# Nanobody substitutions against a DUF5615 protein

Our target is a DUF5615 domain-containing protein from Cytophagales.

Here is the target sequence: MLMLILDAHIPPGLALWITSTFNLECYSAVYLNLRDSNDRENFFAAREKNAIVITKDDDFVSLLNRHGAPPKVIWLTCGNTSKNRLREIFEKNLFRAIQLLETTDLVEITGH

Here is the starting nanobody, numbered sequentially along its chain: QVQLVESGGGLVQAGGSLRLSCAASGFTFSGYTVAWFRRAPGKEREFVAAISGSGGIIYYADSVKGRFTISRDHAKNTVSLQMNSLRPEDTAVYYCAASNVVSVDGTWSGRGFYWGQGTRVTVSA

Co-folded model of the target and the binder:
Amino acid sequence: MLMLILDAHIPPGLALWITSTFNLECYSAVYLNLRDSNDRENFFAAREKNAIVITKDDDFVSLLNRHGAPPKVIWLTCGNTSKNRLREIFEKNLFRAIQLLETTDLVEITGH
Amino acid sequence: QVQLVESGGGLVQAGGSLRLSCAASGFTFSGYTVAWFRRAPGKEREFVAAISGSGGIIYYADSVKGRFTISRDHAKNTVSLQMNSLRPEDTAVYYCAASNVVSVDGTWSGRGFYWGQGTRVTVSA
Repeated sequence: MLMLILDAHIPPGLALWITSTFNLECYSAVYLNLRDSNDRENFFAAREKNAIVITKDDDFVSLLNRHGAPPKVIWLTCGNTSKNRLREIFEKNLFRAIQLLETTDLVEITGH
Repeated sequence: QVQLVESGGGLVQAGGSLRLSCAASGFTFSGYTVAWFRRAPGKEREFVAAISGSGGIIYYADSVKGRFTISRDHAKNTVSLQMNSLRPEDTAVYYCAASNVVSVDGTWSGRGFYWGQGTRVTVSA
């Protein structure tokens, strides 16, 4: 029932890794033919799926603040990072992030 | 419009104390995380301390734990930072900031916050 969508700027192979590692349903925006869509289009597509969006993009956070949830957002503010470092960040933080989103719409992972 | 105003900065000798205050106008701090950040000359802004909207959860950067205390006064709509055992490396402009962003890993980047103008703290040897 829980669906996660990785923004197109996050390596798409992480969607499959998240799905297998955490037993979650995770898709990259690339798989959903949203790569060339603007942030507004992706926001409303995620809303229709009642998804949690994982993004590095401030503009997506601005859309959430303007239009409200759904979707709920996990905001990565860790800067430019390797795929291996992103896996470490998700291993440490992803379940906690999902838990916090039960009572809020926007959480931040700094990677520290 | 929303404004955050810091006060209480100044010059103090090492080992001394200062109490910073942050007052809000145009909104109530209730329900917002309120944080202190600082920027030392030539360095990037760094997280110092935060207090949750409910006031029940408090976070500190490792560099200030045991020396700094953040507190909230709902009646006065203020947040304070008590800074004890000050060191020259605590010299910085200190900023109050507020946001509805919840931290997963116990710190904040400061992106998406409302920011005050800052108050200068100088700690002399």

Every structure and change in binding we discuss is computed, and none is measured.

## Step 1: N100→V and W108→Q

We begin with two substitutions in the binder's CDR3 loop. N100 grazes the target's N65 and L106, and W108 brushes the target's E108 and T110.

With both substitutions, affinity will probably decrease sharply. The model can no longer place the binder reliably. These lightly touching residues may help shape the loop, although we cannot separate their effects. The starting design remains our reference, the best so far and the basis for the next step.

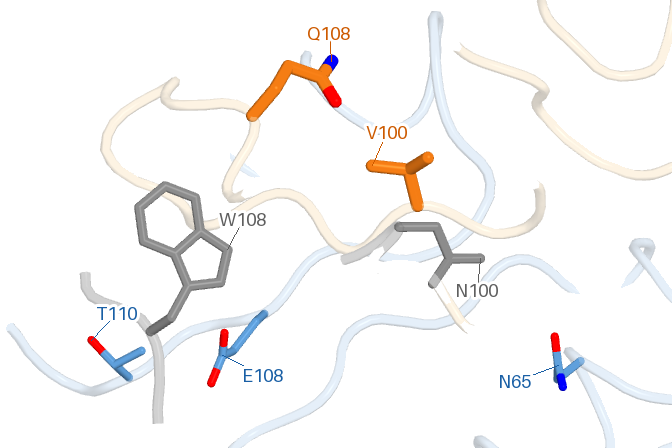
N100→V and W108→Q are shown near target N65, E108 and T110, with old side chains gray, new ones orange and target residues blue. Each close-up shows one of several predicted models, with close polar atoms joined by dashes; some don't hold up in repeat predictions, and the text doesn't count them.

## Step 2: V104→Y

The binder's V104, also in CDR3, nestles between the target's helical N93, R96, A97 and L100 and its strand residues V107, E108 and I109. It also shares a backbone hydrogen bond with E108.

Per the model, V104→Y probably impairs recognition of the target severely. No dependable bound arrangement emerges. The likely reason is that a tyrosine ring is too bulky for a hollow that suits valine.

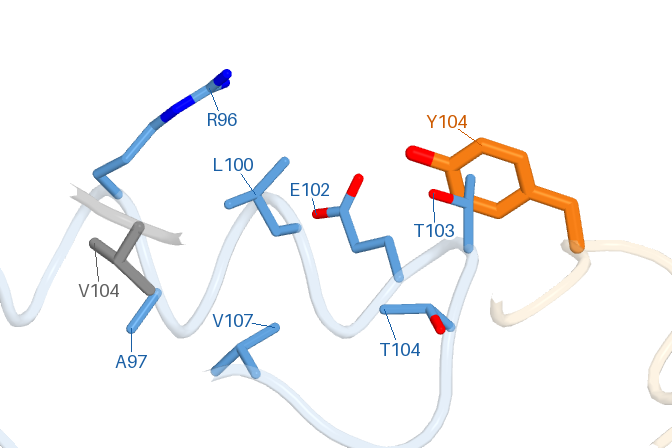
V104→Y is laid onto the earlier design's pose, near target R96, A97, L100 and V107.

## Step 3: S109→Y

Further along CDR3, S109 rests against the target's T77 and hydrogen-bonds to the target's E108 through both backbone and side chain.

With the reference as the baseline, S109→Y lowers predicted affinity greatly, and the binder's position becomes uncertain. Tyrosine keeps a hydroxyl but holds it much farther out, where it presumably cannot replace serine's short link to the glutamate.

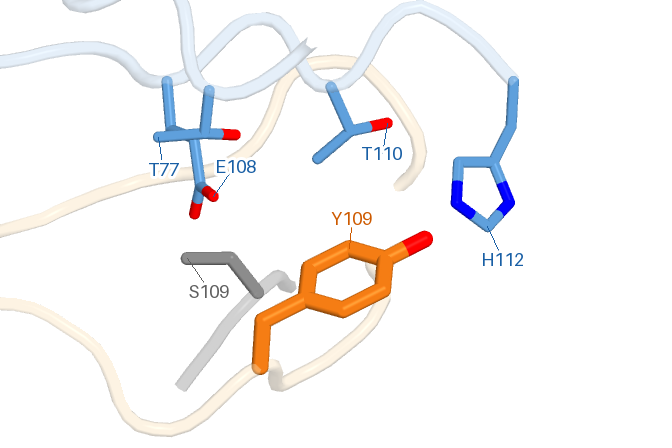
S109→Y is shown with target T77, E108, T110 and H112.

## Step 4: I57→L and V101→I

The binder's I57, in CDR2, has no lasting contact with the target. Its V101, in CDR3, lies against the target strand at L106, V107 and E108.

The predicted effect of this pair on binding is positive. L57 still makes no steady contact, while I101 keeps L106 and E108 and trades V107 for the target's W75. An extra carbon reaching a tryptophan could improve hydrophobic packing, but neither substitution is tested alone. We carry both forward in the new reference.

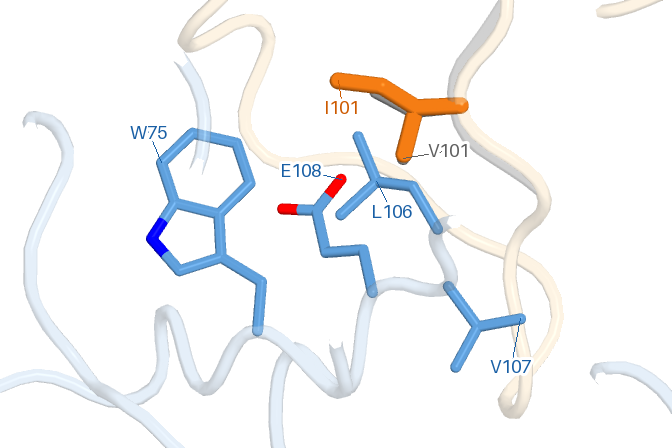
V101→I is shown with target W75, L106, V107 and E108.

## Step 5: I101→V and S103→D

Now the binder's I101, which touches target W75, L106 and E108, returns to valine. Nearby in CDR3, S103, which only skims target L100 and E108, becomes aspartate.

When we assess binding, this variant is predicted to bind far less strongly than the reference, and it has no well-defined complex. Valine supported an interface in the starting design, so we might suspect repulsion between the new aspartate and E108. This step does not isolate that effect, however.

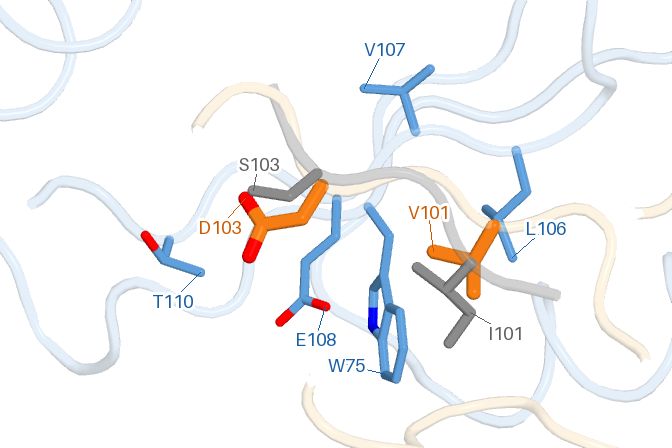
I101→V and S103→D are shown with target W75, L106, V107, E108 and T110.

## Step 6: N100→P and V104→Y

In the reference, the binder's N100 lightly touches target N65, T104 and L106. Its V104 sits between the target's helix and strand.

This pair, compared with the reference, is predicted to reduce affinity drastically, leaving no contacts we can trust. Proline restricts the backbone and may distort the loop. Yet V104→Y alone had a similar outcome in step 2, so we learn little about the proline.

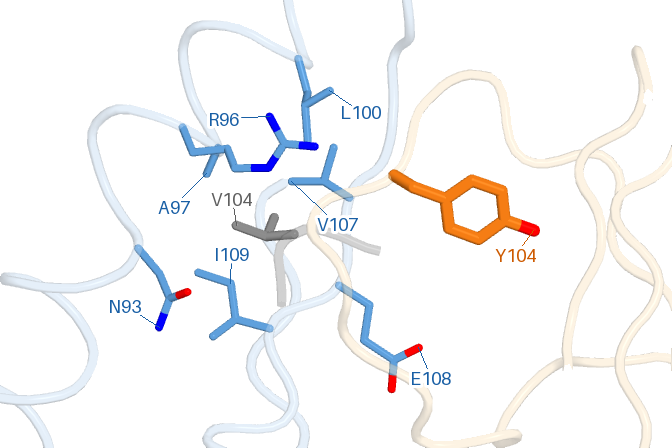
V104→Y is overlaid on the earlier design's pose, among target N93, R96, A97, L100, V107, E108 and I109.

## Step 7: D105→A

The binder's D105, in CDR3, leans on target I109 and T110. It hydrogen-bonds to the T110 side chain and to the target backbone at T110, G111 and H112.

With alanine here, affinity will probably fall steeply. The model finds no convincing placement. A carboxylate is well suited to accepting hydrogen bonds from a loop's backbone amides, and a methyl group accepts none, so we have likely removed an anchor.

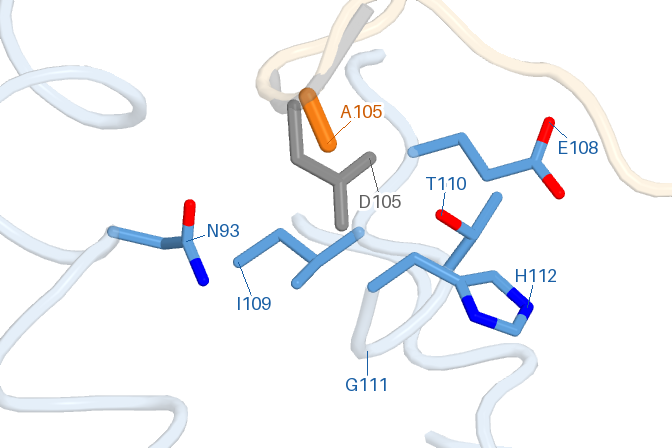
D105→A is shown with target I109, T110, G111 and H112.

## Step 8: D105→Q and S109→H

Here we change two polar binder residues together: D105, which holds the target's terminal loop, and S109, which touches target T77 and bonds to target E108.

Per the model, the pair probably impairs recognition badly, and the bound geometry is unresolved. Glutamine is longer than aspartate and uncharged, while histidine is much bulkier than serine. Either could upset closely spaced hydrogen bonds.

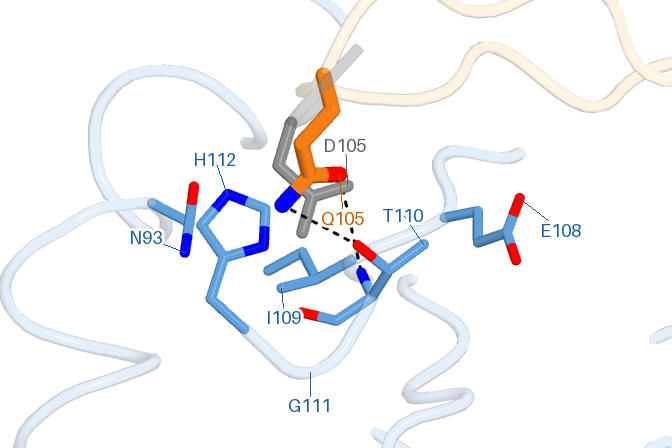
D105→Q is shown beside target I109, T110, G111 and H112.

## Step 9: S103→N

This time the binder's S103 changes alone. Recall that it has only glancing contact with target L100 and E108.

Against the reference baseline, S103→N lowers predicted affinity by a wide margin. No reliable complex is found, and serine's sparse contacts do not explain why. Asparagine is neutral, so charge repulsion cannot be the general answer here. Perhaps the loop needs a small residue, which would also fit step 5.

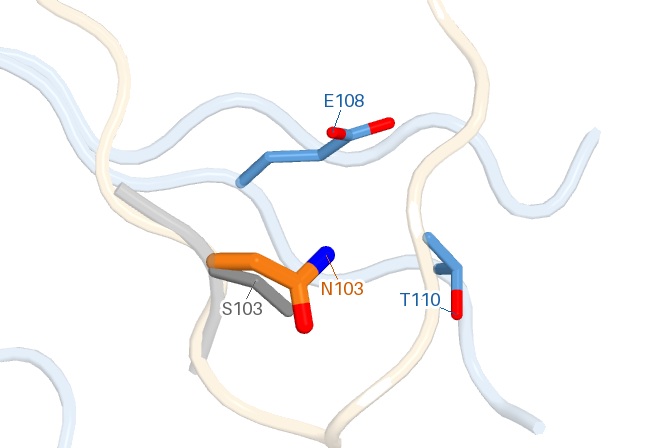
S103→N is shown with target E108 and T110.

## Step 10: S103→N and R111→Q

The same substitution at the binder's S103 now comes with another in CDR3. R111 forms a salt bridge with target D58, bonds to the backbone of target K56, and lies against target W75 and T77.

The computed effect on binding is strongly negative, with no settled position for the binder. Glutamine lacks arginine's charge and reach, but S103→N already does comparable damage alone, so the cost of R111→Q remains unknown.

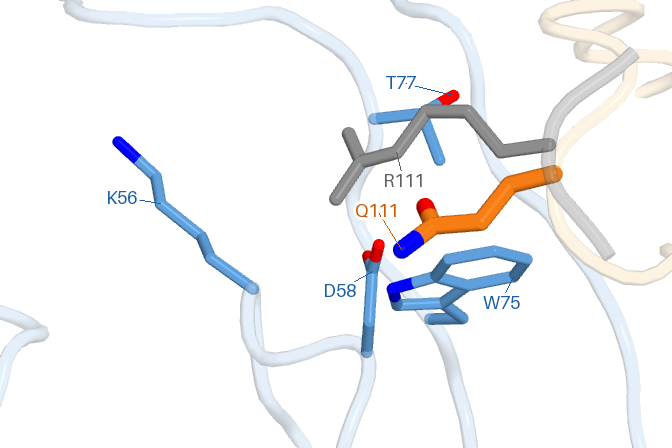
R111→Q is laid onto the earlier design's pose, beside target K56, D58, W75 and T77.

## Step 11: V104→L

We return to the binder's V104, tucked against target N93, R96, A97 and the strand from V107 to I109. Leucine keeps the hydrophobic character and adds a carbon.

Assessed for binding, the variant is expected to hold the target far less strongly than the reference does. The model cannot say where it sits. Hydrophobicity is apparently insufficient: leucine is longer and branches farther from the backbone, and the hollow seems to need valine's compact shape.

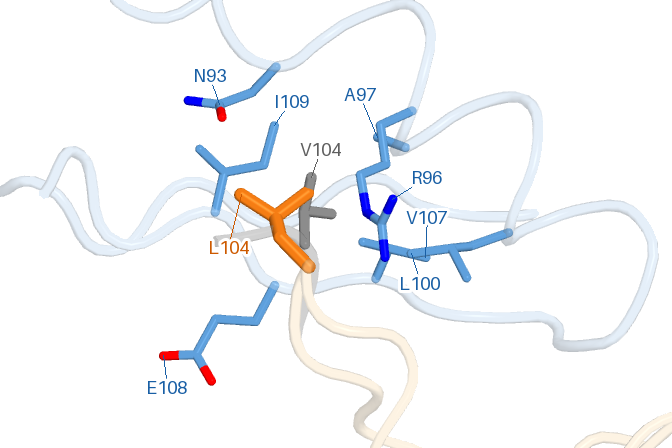
V104→L is shown among target N93, R96, A97, L100, V107, E108 and I109.

## Step 12: D105→S

Next, serine replaces the binder's D105, the aspartate that bonds to target T110, G111 and H112.

Compared with the reference, D105→S is predicted to reduce affinity greatly, and no clear interface remains. Serine can hydrogen-bond, but it is shorter and neutral. Together with the alanine and glutamine variants, this suggests that the site depends on aspartate's charge and geometry.

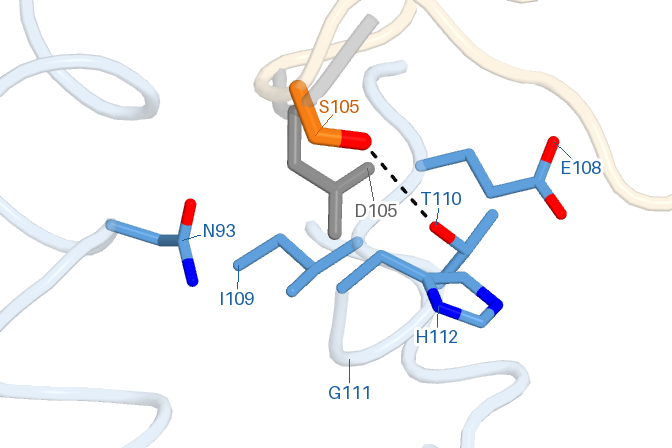
D105→S is shown near target I109, T110, G111 and H112.

## Step 13: G55→V

Now we move to the binder's CDR2, where G55 makes no consistent contact with the target.

With valine in its place, affinity will probably increase substantially. V55 has no steady target contact either, so the contacts do not explain the result. Replacing a flexible glycine might steady CDR2, but that is conjecture. G55→V joins the reference.

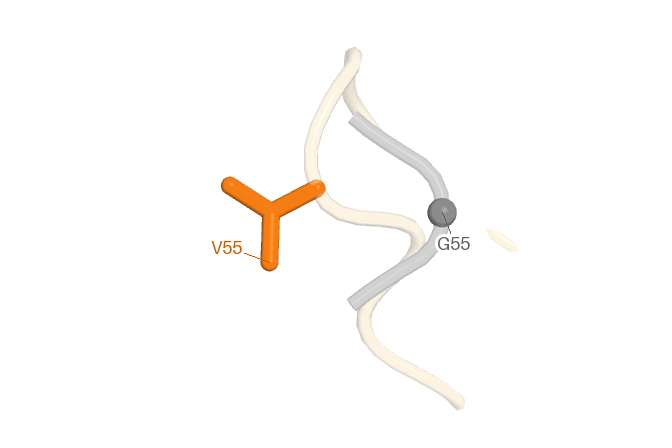
G55→V is shown with the old binder laid onto the new pose and no target residue close enough to draw.

## Step 14: W108→Y

Back in CDR3, W108 only brushes the target's E108 and T110. Tyrosine offers a smaller aromatic side chain.

Per the model, W108→Y probably enhances recognition of the target. Y108 touches the same residues just as lightly. Elsewhere, the binder's Y59 gains a hydrogen bond to target R96, and its V102 loses contact with target V107. The benefit may therefore come indirectly, from a small change in how the binder sits. This variant becomes the reference.

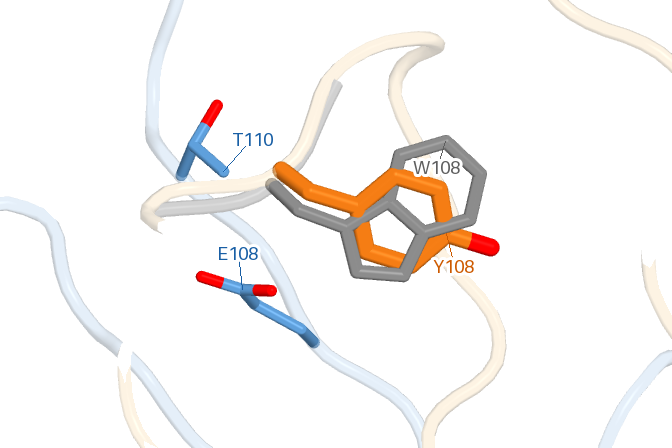
W108→Y is shown with target E108 and T110.

## Step 15: V104→Q and T107→S

The binder's V104 fills its hollow, and its backbone now bonds to target R96 as well as E108. T107, also in the binder's CDR3, rests on target T110 and H112.

Taking the reference as the baseline, this pair lowers predicted affinity sharply. Q104 bonds to target N93 and touches N93 and R96, but loses the rest of the hollow and both backbone links. S107 stays against T110 and bonds to it, but leaves H112. The binder's Y59 also loses R96, and its D105 loses target I109 and the T110 backbone.

A long, polar glutamine plausibly unseats the loop, although the serine may share the responsibility.

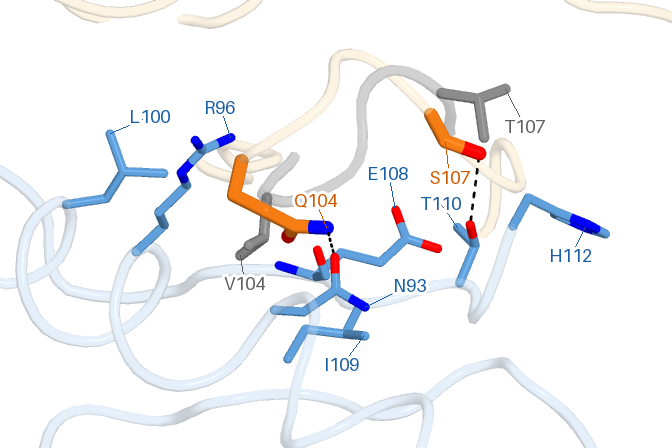
V104→Q and T107→S are shown with target N93, R96, L100, E108, I109, T110 and H112.

## Step 16: Y108→N

The binder's Y108, with its faint contact to target E108 and T110, now becomes a small amide.

The modelled effect on binding is strongly negative. N108 gains a hydrogen bond to E108, but the binder's V102 loses target L100, and its T107 loses target T110 and H112. We can infer that an aromatic ring here supports the loop's packing, which also fits the tryptophan, tyrosine and glutamine variants.

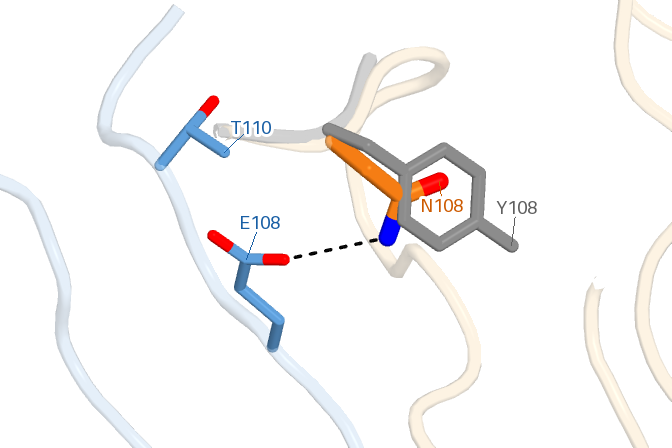
Y108→N is shown beside target E108 and T110.

## Step 17: Y59→F and S109→R

In the binder's CDR2, Y59 hydrogen-bonds to target R96. In CDR3, S109 bonds to target E108 through backbone and side chain.

This pair, compared with the reference, is predicted to reduce affinity severely. F59, lacking the hydroxyl, has no lasting target contact. R109 keeps the backbone bond to E108 and gains packing and hydrogen bonds with target T77 and T110, but the side-chain bond to E108 is gone. The binder's V104 also loses its bond to R96 and its packing against E108, and its R111 leaves T77.

Arginine's new contacts may come at its neighbors' expense, though we cannot divide the loss between the substitutions.

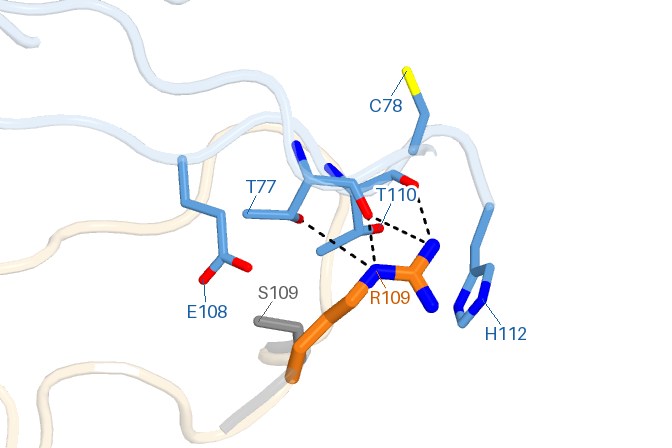
S109→R is shown with target T77, C78, E108, T110 and H112.

## The design with G55→V, I57→L, V101→I and W108→Y

The best design overall is the reference from step 14. It carries these four substitutions, has a confidently modelled interface, and is predicted to bind far better than the start.

Here is its sequence: QVQLVESGGGLVQAGGSLRLSCAASGFTFSGYTVAWFRRAPGKEREFVAAISGSVGLIYYADSVKGRFTISRDHAKNTVSLQMNSLRPEDTAVYYCAASNIVSVDGTYSGRGFYWGQGTRVTVSA

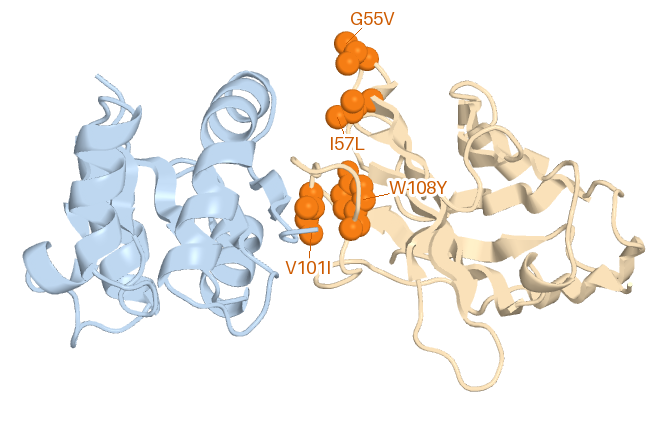
The whole final complex is shown with the target pale blue, the binder pale orange and the side chains that differ from the start as orange spheres.

So what does this target want? The predictions favor a CDR3 that pairs its backbone with the target strand at L106 and E108, through the binder's V102 and V104. Along that stretch of the binder they favor hydrophobic side chains, with isoleucine at 101 reaching target W75 and a compact valine at 104 between helix and strand.

Around that core, they favor aspartate at binder position 105 for the target's terminal loop, serine at 103 and 109, and an aromatic residue at 108, preferably tyrosine. Valine at 55 is favored without a steady contact. The binder's Y59 and N100 add hydrogen bonds to target R96 and N65, and its T107 and R111 add packing, though none of these four is tested alone.

The predictions argue against larger residues at binder positions 103, 104 and 109, against removing the carboxylate at 105, and against losing the ring at 108. They also disfavor gaining a new hydrogen bond at the price of the loop's existing fit.